Student: The target is a helix-turn-helix transcriptional regulator from Burkholderiaceae: MKKTSNGSPVDQPAIPLLPSIGFSQWAQIAPFVPMGRETWRKLVRAGKAPQPTYFSKTCAAYRNSDILEYLADPLNYTADVVSGAVTEAA

The starting nanobody, numbered sequentially along its chain, is: QLQLVESGGGLVQAGGSLRLSCTASGSSDLMGWFRQGPGKEREFVAVIDLEDGATYYVDSVKGRFTISRDNAKNTLYLQMNSLKSEDTAVYYCAAWSSRSSYFAYWGKGTRVTVSS

Tutor: Every structure and change in binding here is predicted, not measured.

Student: Binder A54 rests against target I21, G22 and F23, and binder F103 against target F55. Does A54→V + F103→Y push affinity up or down?

Tutor: Down, by prediction, and the mutant finds no reliable pose. Added bulk may crowd either spot, but I can't separate the two.

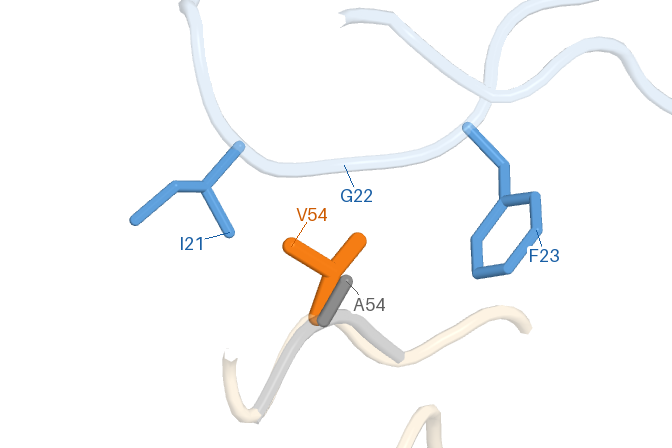
A54→V overlaid on the template's pose near target I21, G22 and F23, with the old side chain gray, the new orange and the target blue. Dashes in these pictures mark polar contacts in a single prediction; some don't hold up in repeat predictions, and the text doesn't count them.

Student: Binder D49 forms a salt bridge with target R63. Binder Y56 touches target F23 and F55 and hydrogen-bonds to Q25. Will D49→N + A54→L + Y56→F engage the target more strongly?

Tutor: No, less strongly in the model, with no dependable placement. Removing the charge and the hydroxyl plausibly costs both polar links.

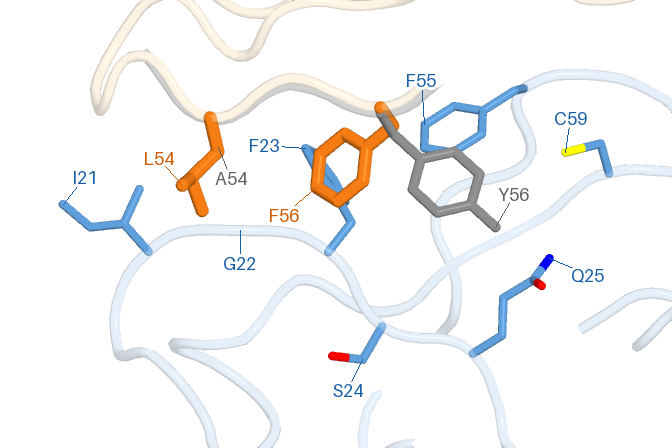
Y56→F and A54→L overlaid on the template's pose, near target I21, F23, Q25 and F55.

Student: Binder L30 grazes target F23, T53 and R63, and binder W96 leans on that threonine. Gain, loss or no change from L30→T + W96→F?

Tutor: A predicted loss. Both side chains shrink, but the pose is too uncertain to show which matters.

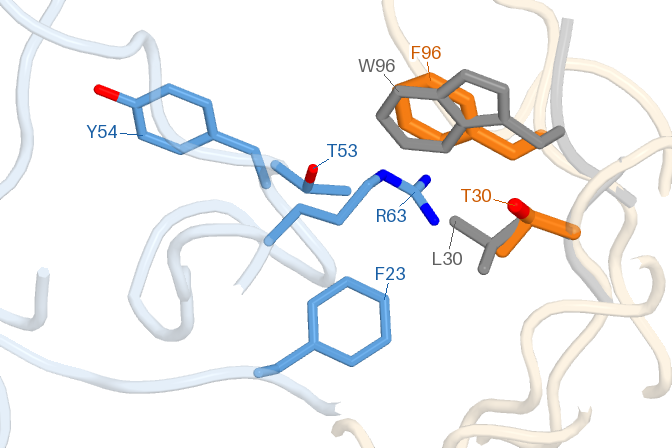
W96→F and L30→T overlaid on the template's pose, near target F23, T53 and R63.

Student: Binder D52 and T55 only brush target I21 and F23, respectively. Is D52→F + T55→D worth pursuing?

Tutor: No, it is expected to bind worse. No clear pose emerges, and those faint contacts don't explain why.

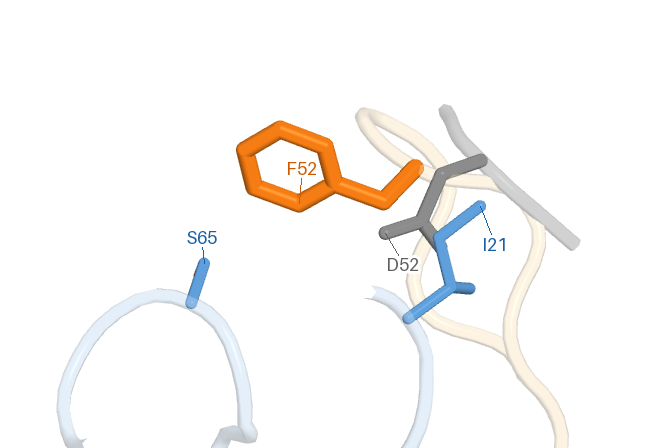
D52→F beside target I21 and S65.

Student: Tell me what D49→L + D52→G + F103→Y does to affinity. The old residues meet target R63, I21 and F55, in that order.

Tutor: It lowers predicted affinity and leaves the placement unsettled. Leucine cannot keep the salt bridge, which may contribute.

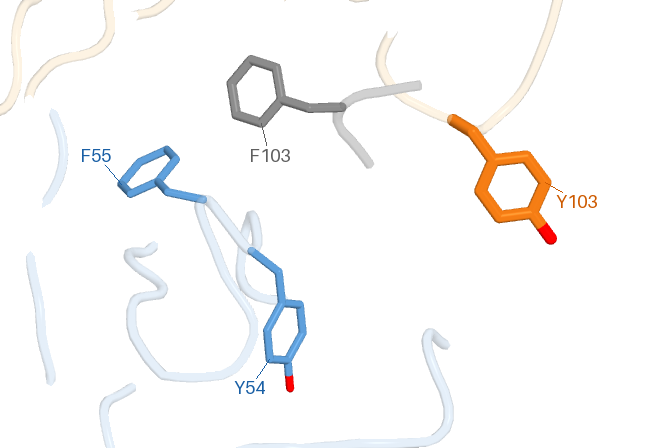
F103→Y overlaid on the template's pose, near target Y54 and F55.

Student: Binder V47 touches target F55, and binder A54 sits against the target's I21–F23 loop. Does V47→F + A54→Y reduce binding?

Tutor: Yes, modelled binding falls, without a trustworthy pose. Two new rings may not fit where small side chains do.

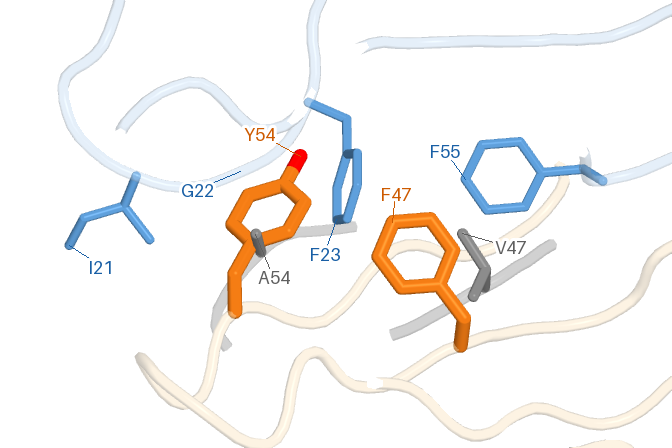
A54→Y and V47→F with target I21, G22, F23 and F55.

Student: Does D49→R + A54→S + Y56→R move affinity up or down? The old residues contact target R63, that same loop, Q25 and F55.

Tutor: Down, as computed, with no convincing pose. Arginine at binder 49 could repel target R63, and the aromatic packing at binder 56 is also given up.

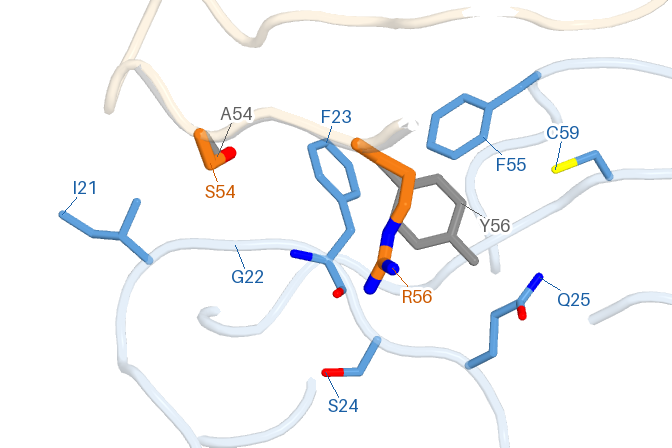
Y56→R and A54→S overlaid on the template's pose, near target F23, Q25 and F55.

Student: Unlike A54, binder S97 and A104 make no lasting target contact. Will A54→G + S97→L + A104→D bind more strongly?

Tutor: Yes, more strongly by prediction, so this becomes the template. Binder G54 just skims the loop, while binder D49 gains target F23 and binder R99 settles against target R63 despite their like charges. Losing the methyl may permit a closer fit, though the other substitutions could be responsible.

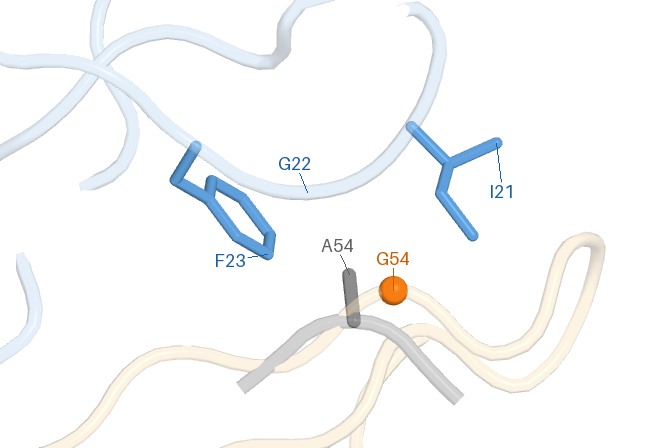
A54→G beside target I21, G22 and F23.

Student: Binder D49 now meets both target F23 and R63, while binder L30 still skims those two and T53. Gain, loss or no change from L30→I + D49→P?

Tutor: A large predicted loss, with no credible placement. Proline removes the charge and may distort the backbone, though the isoleucine could share the blame.

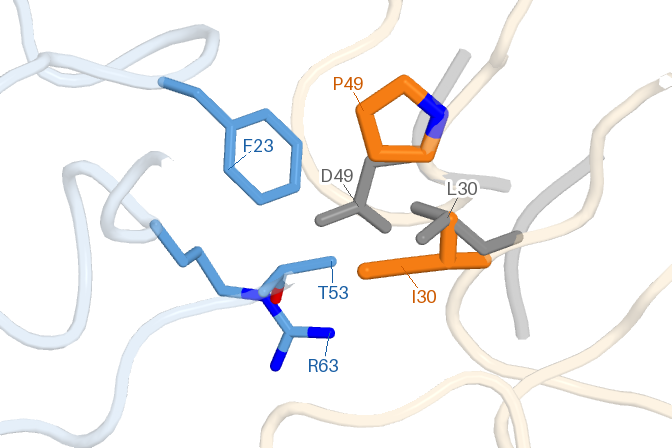
L30→I and D49→P with target F23, T53 and R63.

Student: Binder G53 grazes target I21, and binder W96 rests on target T53. Is G53→N + W96→I worth pursuing?

Tutor: Yes, it is predicted to bind far better and becomes the template. Binder N53 has no stable contact, and I96 only brushes target T53. Elsewhere, binder L30 now presses on target T53, binder V47 reaches target F23, and binder S101 hydrogen-bonds to the backbone of target P52. Binder F34, F44 and Y102 lose target F55, C59 and S56, respectively. Removing the bulky tryptophan may let the interface resettle, but neither substitution is tested alone, and the earlier mutant containing W96→F fares poorly.

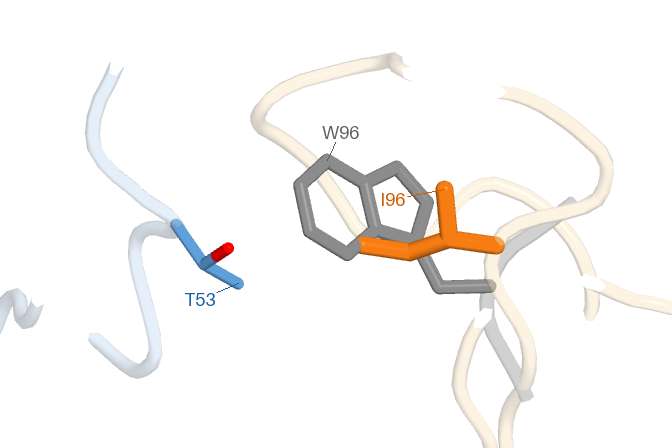
W96→I beside target T53.

Student: Besides that bond to target P52, binder S101 lies against target Y54, their backbones hydrogen-bonded. Binder L50 and S100 have no regular partner. Tell me what L50→T + S100→R + S101→Y does to affinity.

Tutor: It lowers it, in the model. Binder Y101 keeps the backbone bond to target Y54, touches Q51 and S83, and hydrogen-bonds to the V81 backbone instead of P52. Binder D49 loses target F23, and binder R99 loses its salt bridge to target D66. The larger ring may displace the binder's loop.

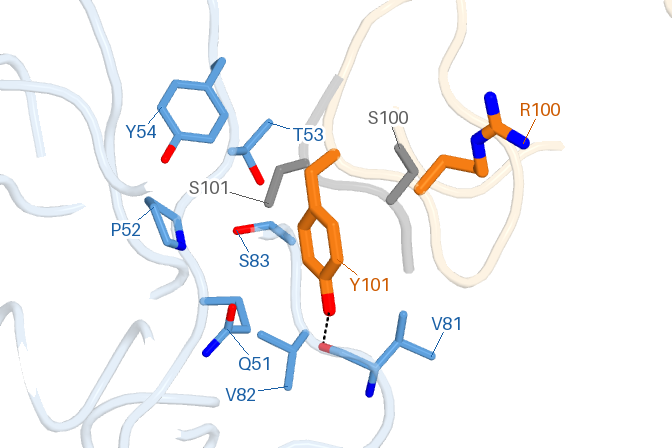
S101→Y and S100→R near target Q51, P52, Y54, V81 and S83.

Student: Binder R99 lies along target R63 and V81 while pairing with D66. Binder L97 has no steady partner, and S101 holds target P52 and Y54. Does L97→Q + R99→G + S101→R reduce binding?

Tutor: Yes, computed binding drops. Binder Q97 and G99 hold nothing steadily, and L30 loses target T53. Binder R101 meets target Q51 and Y54 but lacks the P52 bond. The missing salt bridge and hydrogen bond are likely costs.

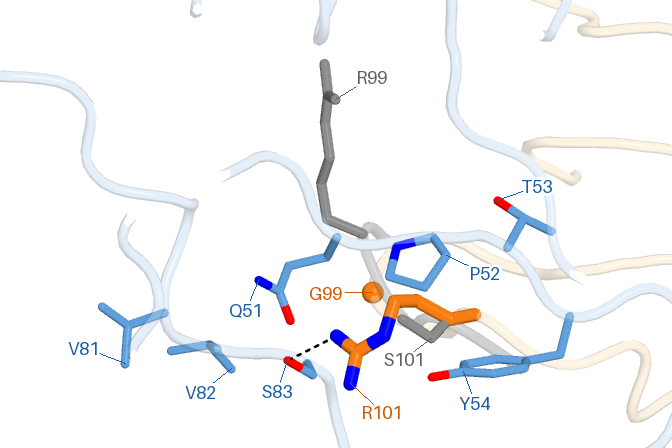
S101→R and R99→G near target Q51, P52, Y54 and V81.

Student: Binder L30 nestles against target F23, T53 and R63, binder Y56 against target F23, Q25 and F55, and binder S101 against target Y54. Does L30→D + Y56→P + S101→A push affinity up or down?

Tutor: Far down, by prediction, and no reliable pose remains. Stripping two hydrophobic contacts and the serine hydroxyl probably weakens several parts of the interface at once.

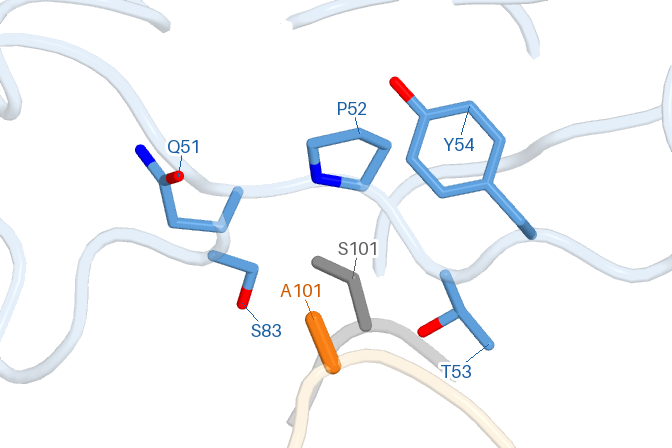
S101→A overlaid on the template's pose, near target Q51, P52 and Y54.

Student: Will R99→G + S101→R engage the target more strongly? It changes the partners of target D66 and P52 again, but keeps binder L97.

Tutor: No, less strongly in the model. Both polar links disappear again, although binder R101 touches target Q51 and binder F34 regains target F55. So this pair needs no help from L97→Q to lower predicted binding.

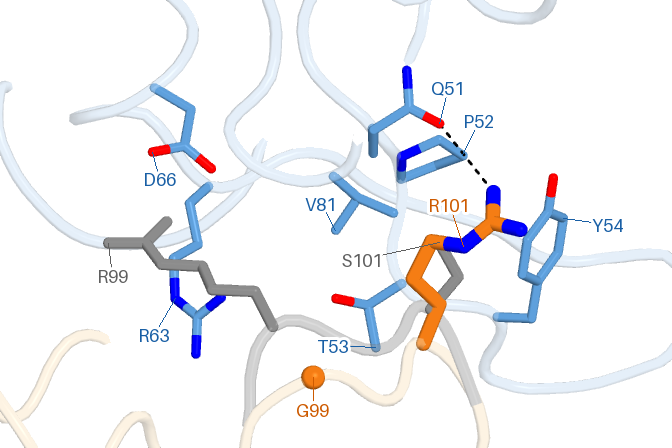
S101→R and R99→G with target Q51, P52, Y54, R63 and D66.

Student: Gain, loss or no change from L30→F + R99→K + S101→I? The old residues' partners include target F23, D66 and P52, respectively.

Tutor: A large computed loss. Binder F30 keeps leucine's partners, but K99 makes no lasting contact, and I101 holds target Y54 without the P52 bond. Binder F34 gains target F55, and binder E51 pairs with target R63. Positive charge alone may not replace arginine's reach and flat end group, though lysine isn't tested separately.

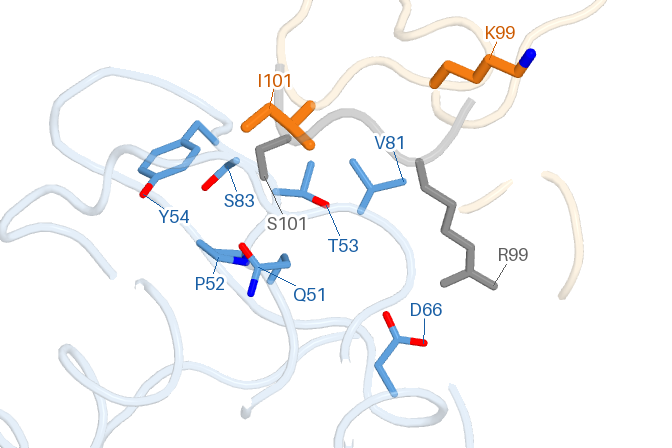
S101→I and R99→K near target P52, Y54, D66 and V81.

Student: Binder Y102, like S101, rests on target Y54. Is S101→R + Y102→F worth pursuing?

Tutor: No, it is expected to bind worse. Binder F102 still meets target Y54, and binder R101 touches target Q51, P52 and Y54. The hydrogen bond to P52 is gone, however, suggesting that extra packing is a poor trade for a small, well-placed hydroxyl.

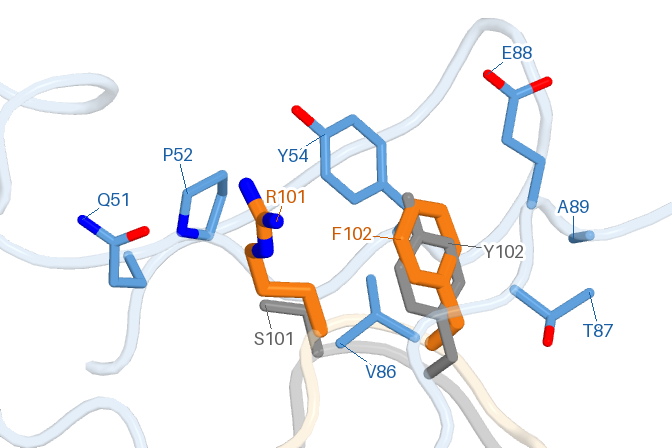
S101→R and Y102→F near target Q51, P52 and Y54.

Student: Tell me what R99→G + Y102→S does to affinity. The arginine meets target R63, D66 and V81, and the tyrosine target Y54.

Tutor: It lowers predicted affinity sharply. Binder G99 and S102 merely graze target V81 and Y54, respectively. Even the unchanged binder S101 loses its bond to target P52 and its packing against Y54, so its neighbours may hold it in place.

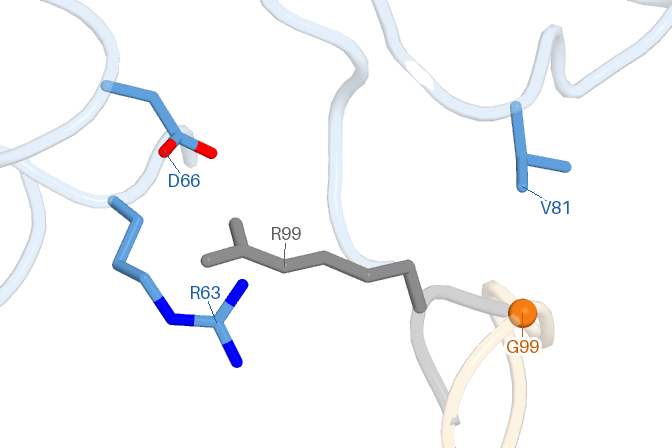
R99→G with target R63, D66 and V81.

Student: Binder D29 forms a salt bridge with target R63, and binder V47 touches target F23 and F55. Does D29→G + V47→A reduce binding?

Tutor: Yes, as modelled. Binder G29 loses the bridge, and A47 scarcely reaches target F55. Binder L30 trades target T53 and R63 for F55, binder D49 loses target F23, and binder Y56 gains target A61. With less charge pairing and hydrophobic filling, the interface seems to slip.

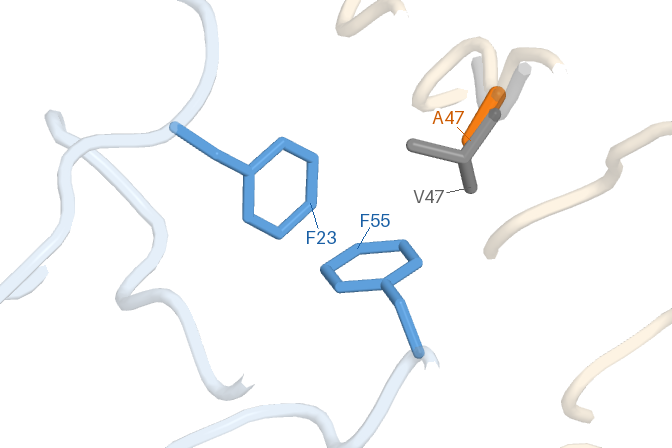
V47→A beside target F23 and F55.

Student: Binder L30, V47 and Y56 all touch target F23, and the tyrosine also bonds to target Q25. Does L30→S + V47→M + Y56→L send affinity up or down?

Tutor: Down, by prediction. Binder S30 hydrogen-bonds to target R63, binder M47 trades target F55 for T53, and binder L56 keeps target F23 and F55 but loses Q25. Binder F34 and I96 gain target F55 and T53, respectively, while binder F103 loses target F55. The new contacts apparently don't repay those lost.

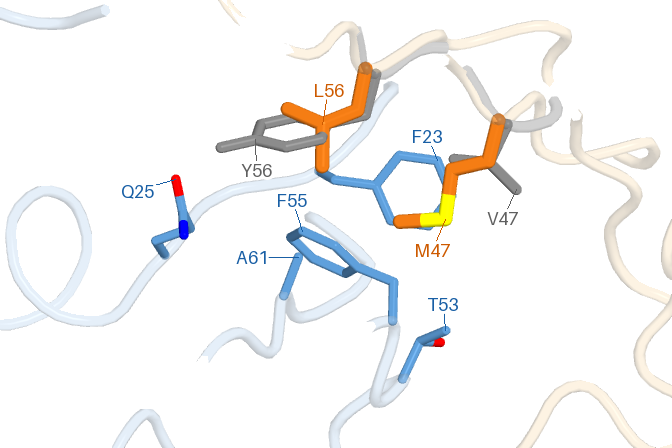
Y56→L and V47→M with target F23, Q25, T53 and F55.

Student: Which design comes out best overall?

Tutor: The template carrying G53→N + A54→G + W96→I + S97→L + A104→D. It is predicted to bind far better than the start, with moderate confidence in its interface. Its sequence is: QLQLVESGGGLVQAGGSLRLSCTASGSSDLMGWFRQGPGKEREFVAVIDLEDNGTYYVDSVKGRFTISRDNAKNTLYLQMNSLKSEDTAVYYCAAILSRSSYFDYWGKGTRVTVSS

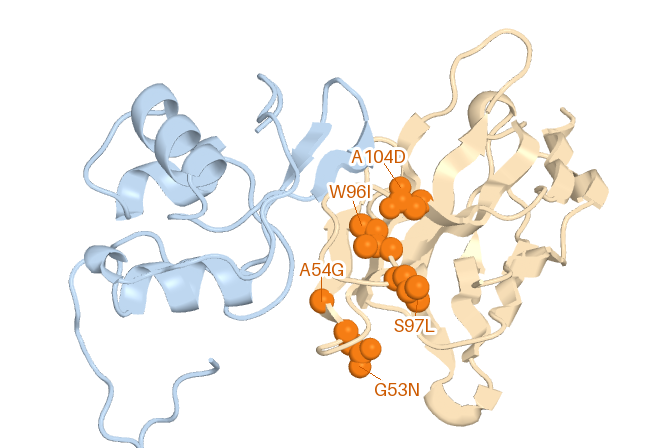
The final complex, with the target pale blue, the binder pale orange and side chains that differ from the start as orange spheres.

Student: What does this target want from a binder?

Tutor: The predictions favor hydrophobic cover for target F23 and F55, supplied by binder L30, F44, V47, Y56 and F103, with the tyrosine also bonding to target Q25. They favor acids at binder 29 and 49 for target R63, and arginine at binder 99 for target D66. Along target P52–Y54, they prefer a small hydrogen-bonding serine at binder 101 and a tyrosine at 102.

Glycine at binder 54 and isoleucine at 96 seem to suit the fit, though each arrives with other substitutions. Mutants that enlarge binder 54, remove the salt bridges, replace S101 or put proline in the interface are all predicted to bind worse.